The surface this binder covers on its target, a DUF4123 domain-containing protein, is largely hydrophobic. It runs from a patch of aromatic side chains to a strand whose backbone is available for hydrogen bonding.

Target sequence: MTTWMLLVHTDHLLPSLFRQMGRPDFVRLFDSTELMIYSQFSPLLVKDGDDGTLLQAIKEAPTHWPGLVIESEHSAEAVREHLRHLLIIRFKQTRKGMLHYWNPAVAECFFPACTDENLNLWLGPISRLNWHASRETGWQSLDSPHADTWLPSTSNHLLVLSAEQSLALDQYIANGQES

Starting binder: SKKYKEAVLLLKGLAAFLGFPEAKEKLKEVEKLKDEEKAQKIALEVVAKFFQNTHFVAIDGGKSFFQ

This is the structural model for those sequences.
């Protein structure tokens, strides 16, 4: 079992990460994707150190480290490529959307809307997904019962939002209309 | 200039590929500017807003930037 953190870009993220780990093992999620010209603003996928110091720091100050905590028994490549696969999705039959799932507010809305039927598709190689929703709600988690039997898709088809997921996201569209 | 060209590229991608309406308006503003530092600042602020403040956005864009 390996722990990964998918951390939201902030101005303090890289300095904080290097102070915490010295030589952090990370990649930018947007590299090698359609979003690569925006990699300066990409979330970072960070492998937890052998001593668990980053995970401990996140648990002690979760609002300083907004993002997701990911537990998986699969390879770094499998986890990374699945996370990149989630960036662009299909909805309303023919439309494409970009899902900012690394943001804890989005994660709180979106991941609990997964049904048992589609959970394995969305979590893929992830055994347990964790996020700090808010000070009031605290840490939330979602376990995948099928991560150990999950296989990478040979298809390049985008994942399709369910009706439940689409409804959960519609409320965030109302916020976009106000901006 | 390099900064000006990059600012235009970032805003075009947000407007055309990622469907962010604010980027279309800001692209028009940037194309009228002579000051490349101001153009870059505007572009980076719009990009940051899109990735920090947008939760889900419909994109009906064409090909990826890699094609």
């Amino acid at each position: 079992m390996t722990t990964w953190m998918l951390l939201v870009h902030t101005d303090h993220l890289l300095p904080s990460l290097f102070r915490q780990m010295g030589r952090p093992d990370f990649v930018r999620l947007f590299d090698s994707t359609e979003l690569m010209i925006y990699s300066q603003f990409s979330p970072l996928l960070v492998k937890d150190g052998d001593d668990g110091t980053l995970l401990q720091a996140i648990k002690e100050a979760p609002t300083h480290w907004p993002g997701l905590v990911i537990e998986s028994e699969h390879s770094a490549e499998a986890v990374r490529e699945h996370l990149r696969h989630l960036l662009i999705i299909r909805f309303k039959q023919t439309r494409k959307g970009m899902l900012h799932y690394w943001n804890p507010a989005v994660a709180e809305c979106f991941f609990p809307a997964c049904t048992d039927e589609n959970l394995n598709l969305w979590l893929g190689p992830i055994s347990r997904l964790n996020w700090h929703a808010s000070r009031e709600t605290g840490w939330q988690s979602l376990d995948s019962p099928h991560a150990d039997t999950w296989l990478p898709s040979t298809s390049n088809h985008l994942l399709v939002l369910s009706a439940e997921q689409s409804l959960a996201l519609d409320q965030y569209i109302a916020n976009g209309q106000e901006s | 200039s390099k900064k000006y060209k990059e600012a235009v590229l970032l805003l075009k991608g947000l407007a055309a590929f990622l469907g962010f309406p604010e980027a279309k308006e800001k692209l028009k503003e940037v194309e009228k500017l002579k000051d490349e530092e101001k153009a870059q600042k505007i572009a980076l602020e719009v990009v940051a807003k899109f990735f920090q403040n947008t939760h889900f956005v419909a994109i009906d864009g064409g090909k990826s930037f890699f094609q």

All structures and binding outcomes here come from prediction, and none has been measured.

The binder is a 67-residue miniprotein. Its first and third helices cover target Tyr38 and Phe41, while a short strand and its flanking loops run along target Lys96 to His100. Each variant makes swaps in the running best binder, initially the starting design, and these carry forward only if the variant ranks higher.

The first variant combines G13W, Q52S and D60Y. Gly13 in the binder's first helix grazes target Tyr38, Gln52 in the third grazes target His9 and Asn103, and loop residue Asp60 forms a salt bridge with target Arg95. The variant ranks lower. The tryptophan rests on target Ile37 and Tyr38, but the pose shifts, the salt bridge goes, and binder Leu14, Phe17 and Leu18 lose contacts. Added bulk or lost charge could be responsible.

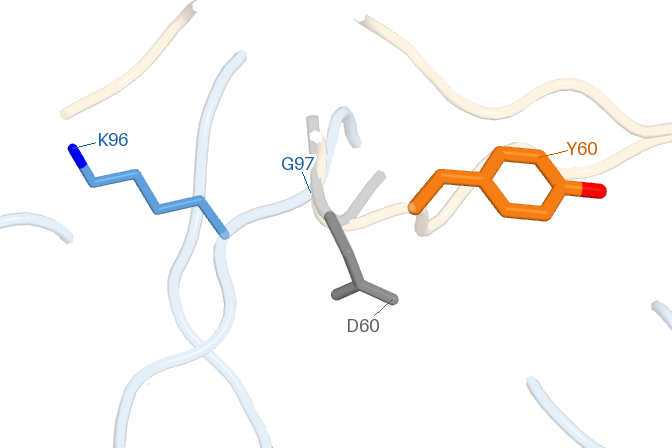
D60Y near target Lys96 and Gly97, with the old binder overlaid on the new pose, the old side chain gray, the new one orange and target residues blue. The close-ups each come from a single predicted structure, whose polar contacts are dashed; the text counts only contacts that most of the models share.

Next come L9I, L10E and A48V, all in helices. Binder Leu9 brushes target Ile37 and Tyr38, Leu10 lies firmly against both, and Ala48 meets target Phe41. This set comes out behind in the prediction. Ile9 has no steady contact, Val48 only skims Phe41, and Glu10 keeps a backbone hydrogen bond but trades its packing for a hydrogen bond to target Gln40. That may be poor compensation for the lost hydrophobic cover.

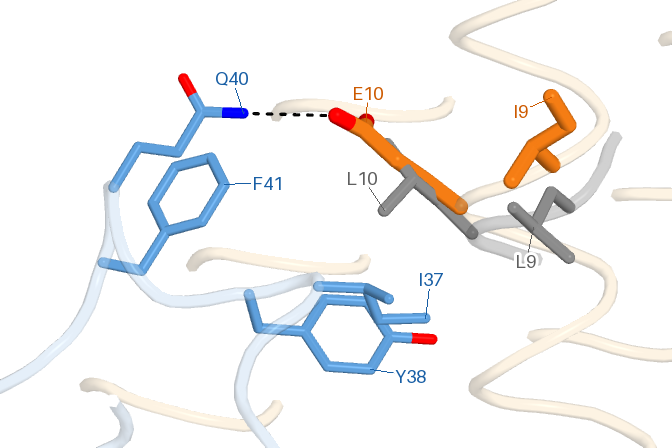
L10E and L9I beside target Ile37, Tyr38, Gln40 and Phe41.

A48L, F50S and V57A alter binder Ala48, on target Phe41; Phe50, which reaches from the third helix to target Met98 and His100; and strand residue Val57, whose backbone pairs with Met98. Together they are predicted to diminish binding. Leu48 and Ala57 preserve their contacts, but Ser50 keeps only a backbone hydrogen bond to His100. Losing the aromatic ring is a plausible cause, though it is not tested alone.

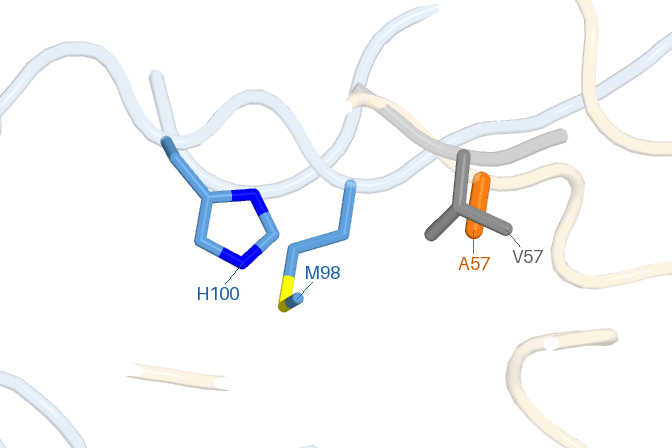
V57A alongside target Met98 and His100.

F17G, F56V and V57S involve the first helix and the strand. Binder Phe17 touches target Glu34, Val57 pairs with target Met98, and Phe56 sits in a pocket that includes target Ile89, Phe91, Leu99 and Leu169. The ranking is about the same. Gly17 and Val56 have no steady contacts and Ser57 loses the backbone pairing, while binder Phe51 gains target Trp102. The contacts do not explain why so much loss is tolerated.

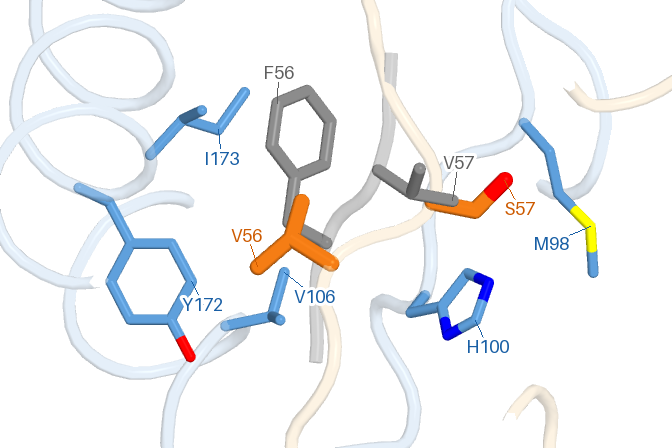
F56V and V57S near target Met98, His100 and Tyr172, with the old binder superposed on the new pose.

In L44M, D60F and F66M, the outgoing binder residues are Leu44 on target Phe41, Asp60 bridging to target Arg95, and Phe66, a loop residue with no regular partner. Predicted binding is essentially unchanged. Met44 still meets Phe41, and Phe60 leans on target Lys96 in a shifted pose. The Asp60 salt bridge therefore seems dispensable, at least in this combination.

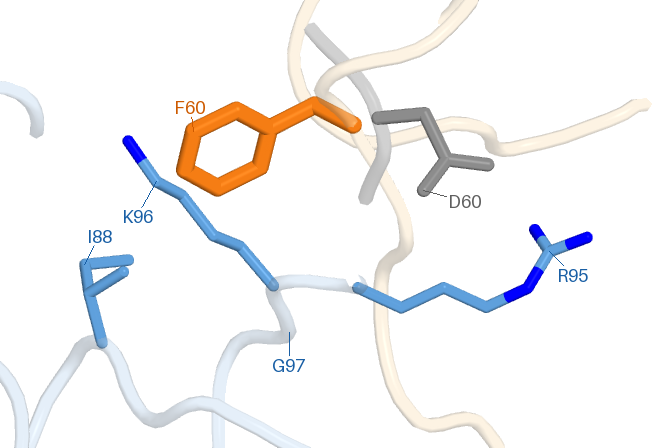
D60F among target Ile88, Arg95, Lys96 and Gly97.

H55F changes the loop residue just before the binder's strand, where His55 hydrogen-bonds to target His100 and lies against target Val106 and Tyr172. It comes out level with the running best. Phe55 keeps the backbone pairing and the packing, and adds target Ala105, suggesting that the histidine's polar ring is not required.

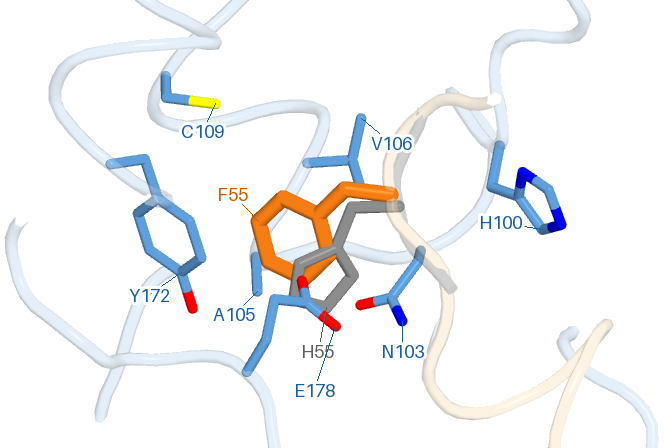
H55F with target His100, Ala105, Val106 and Tyr172.

Another variant joins V47Y, V57W and A58D. Val47 in the binder's third helix nestles against target Tyr38 and Phe41, while in the strand Val57 pairs with target Met98 and Ala58 touches target Phe91. This ranks far lower. The binder cannot be placed reliably, so there are no new contacts to read. Crowding by the large aromatics is one possibility.

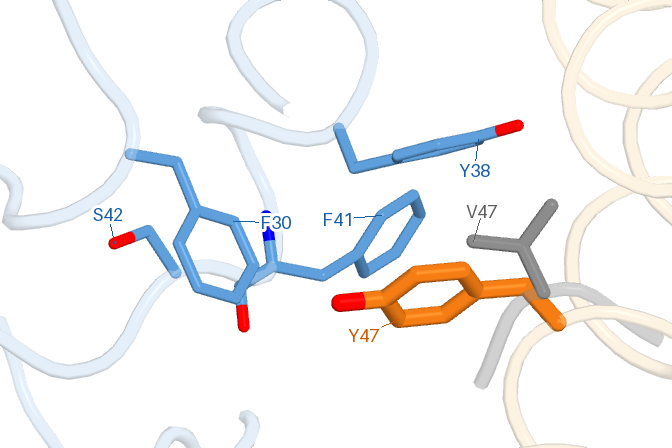
V47Y near target Phe30, Tyr38, Phe41 and Ser42.

L10E returns with T54I and F66P. Binder Leu10 covers target Ile37 and Tyr38, loop residue Thr54 contacts target His100, and Phe66 has no steady partner. The combination is predicted to diminish binding sharply, and no trustworthy pose emerges. Both variants carrying Glu10 fall behind, hinting that charge suits this hydrophobic spot poorly, but neither isolates it.

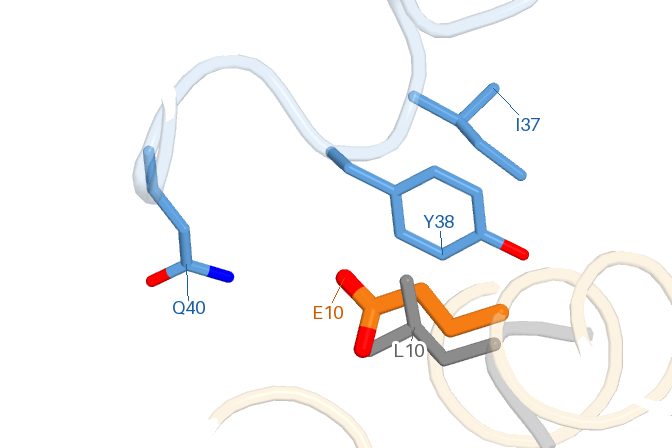
L10E next to target Ile37, Tyr38 and Gln40.

L44V shortens a third-helix side chain of the binder that rests on target Phe41. The ranking hardly moves. Val44 still reaches that ring, although binder Phe51 loses touch with it. As with methionine earlier, a different hydrophobic side chain appears sufficient here.

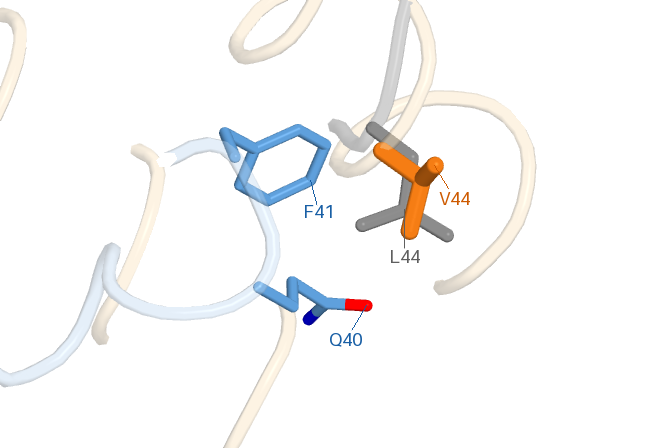
L44V beside target Gln40 and Phe41.

Q52L replaces the binder glutamine that skims target His9 and Asn103. There is no appreciable change in predicted binding. Leu52 settles against His9, while binder Phe56 loses contact with target Leu161. Closer packing at this position apparently adds little overall.

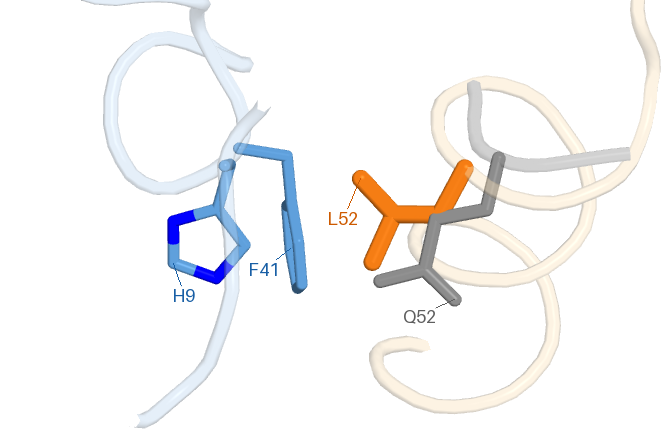
Q52L with target His9 and Phe41.

A48S, A58L and I59V come as a group. Binder Ala48 touches target Phe41, Ala58 touches target Phe91, and loop residue Ile59 lies against target Ile88, Lys96 and Gly97, pairing with the Lys96 backbone. The result is roughly a tie. In a shifted pose, Ser48 stays on Phe41 and Leu58 spreads over target Ile89, Phe91, Gly97 and Met98, but Val59 makes only glancing contacts. Gains and losses may cancel.

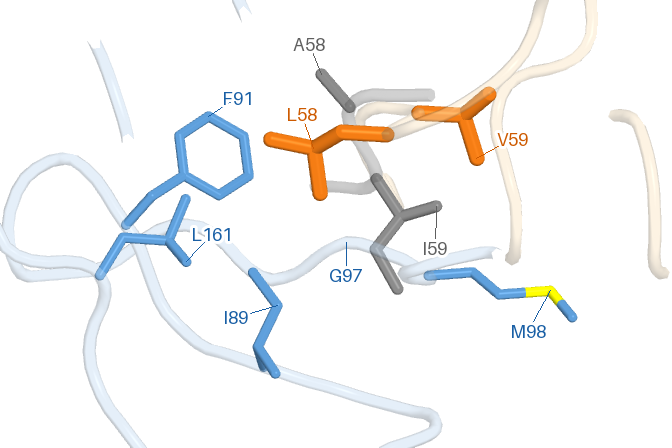
A58L and I59V near target Ile89, Phe91, Gly97 and Met98, with the old binder overlaid on the new pose.

F51L, S64L and F66T change binder Phe51, which extends from the third helix to target Phe30, Tyr38, Phe41 and Met98, and loop residues Ser64 and Phe66, which lack stable contacts. The variant ranks alongside the running best. Leu51 retains the aromatic partners but not Met98, which binder Phe17 picks up, and the new loop residues engage little or not at all. A smaller hydrophobe seems adequate at 51 in this setting.

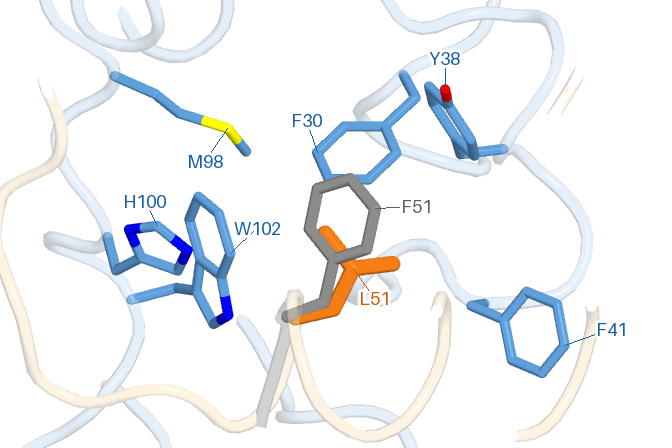
F51L among target Phe30, Tyr38, Phe41 and Met98.

L18F, V47D and A48G all fall in the binder's helices. Leu18 contacts target Leu35 and Tyr38, Val47 contacts target Tyr38 and Phe41, and Ala48 also meets Phe41. This variant comes out far behind in the prediction, without a dependable pose. Burying aspartate against aromatic rings is generally costly, and glycine can destabilize a helix, so either could contribute.

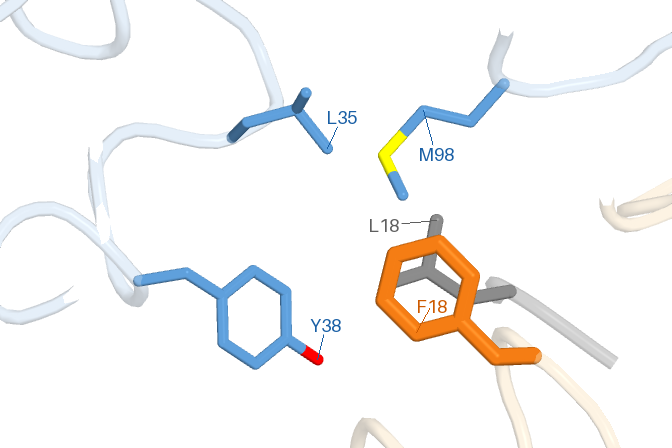
L18F near target Leu35, Tyr38 and Met98.

A58E puts a long acidic side chain on the binder's strand, where alanine touches target Phe91. It is predicted to boost binding and becomes the running best. Glu58 keeps the Phe91 contact, lies along target Arg95 and forms a salt bridge with it, while binder Asp60 gives up its own. Glutamate probably fits because its methylenes can cover the ring while its carboxylate reaches the arginine. Elsewhere, binder Phe51 gains target His100 and binder Phe66 gains target Ile37.

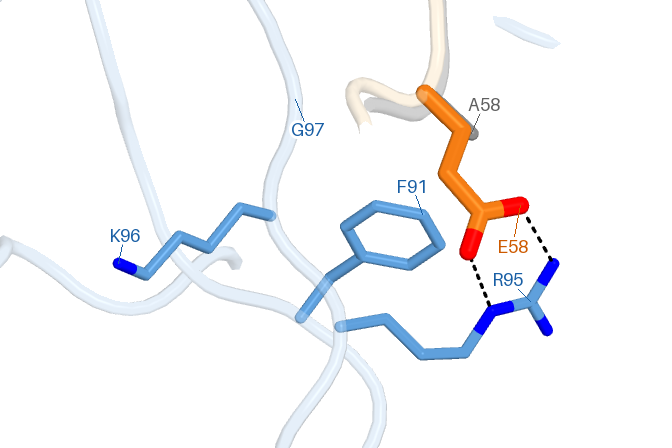
A58E with target Phe91, Arg95, Lys96 and Gly97.

With Glu58 in place, F56L replaces the binder ring enclosed by target Ile89, Phe91, Gly97, Met98, Leu99 and Leu169. The swap ranks lower. Leu56 keeps these contacts except Met98. It may fill the pocket less well in this design, but size cannot be the whole explanation, since valine is tolerated in the earlier combination.

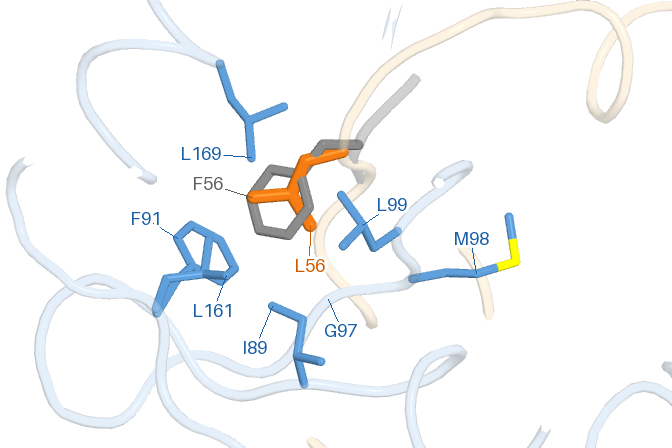
F56L among target Ile89, Phe91, Met98, Leu99 and Leu169.

F51L, F56I and V57H are also made on the Glu58 design. Here binder Phe51 contacts target Phe30, Tyr38, Phe41 and His100, while binder Phe56 occupies its pocket and Val57 both pairs with and rests against target Met98. The set ranks much lower, and its placement is too uncertain to interpret. Trimming both aromatics at once may remove too much packing, though His57 could also matter.

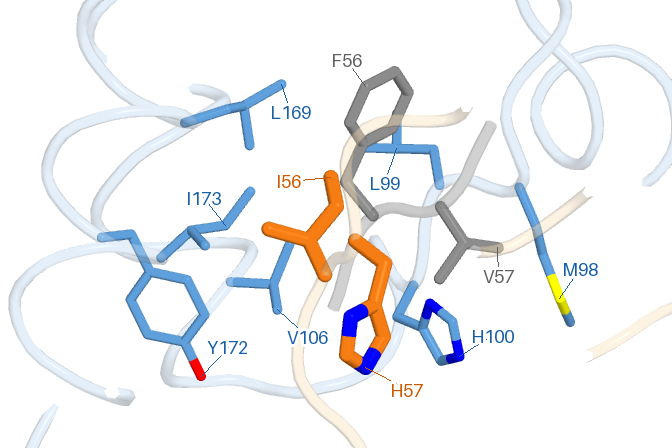
F56I and V57H near target Met98, Leu99, His100 and Leu169.

L18F, H55P and V57A are combined next. In the running best, Leu18 touches target Tyr38, His55 pairs with the backbone of target His100 and contacts target Val106 and Tyr172, and Val57 lies along target Met98. The variant comes out ahead in the prediction, and all three swaps are kept. Phe18 reaches target Leu35 and Met98, Pro55 meets target Tyr172 and Ile173, and the backbone pairing at both 55 and 57 survives. Proline may stiffen the approach to the strand, while Phe18 may take over the packing on Met98 that Ala57 gives up. No swap can be credited alone, and L18F and V57A each also occur in a variant that falls behind.

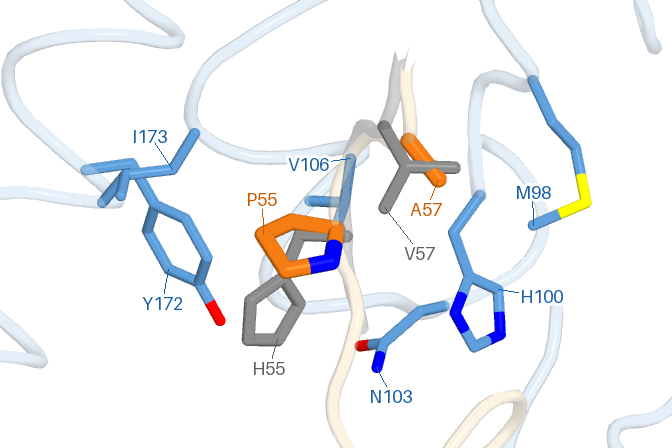
H55P and V57A beside target Met98, His100, Tyr172 and Ile173.

The best design overall carries L18F, H55P, V57A and A58E. It ranks far higher than the start, and its interface is predicted with confidence.

Final binder: SKKYKEAVLLLKGLAAFFGFPEAKEKLKEVEKLKDEEKAQKIALEVVAKFFQNTPFAEIDGGKSFFQ

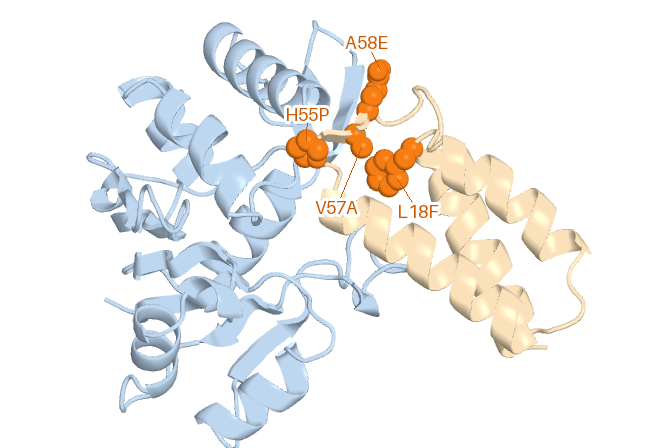
The whole final complex, with the target pale blue, the binder pale orange and the side chains that differ from the start shown as orange spheres.

For this target, the predictions favor a hydrophobic helical face over target Tyr38, Phe41 and Met98. The binder supplies it with Leu10, Leu14, Phe18, Val47, Ala48, Phe50 and Phe51, while position 44 accepts leucine, valine or methionine. They also favor backbone pairing from binder positions 55, 57 and 59 to target His100, Met98 and Lys96, with proline, alanine and isoleucine there in the best design. The clearest side-chain preferences, each backed by a single swap, are glutamate over alanine at 58, within reach of target Arg95, and, once that glutamate is present, phenylalanine over leucine at 56.

What to avoid is less certain, because the evidence comes from grouped swaps. The predictions lean against acidic residues at binder positions 10 and 47, bulky aromatics at 13, 47 and 57, glycine at 48, and a small polar residue in place of Phe50.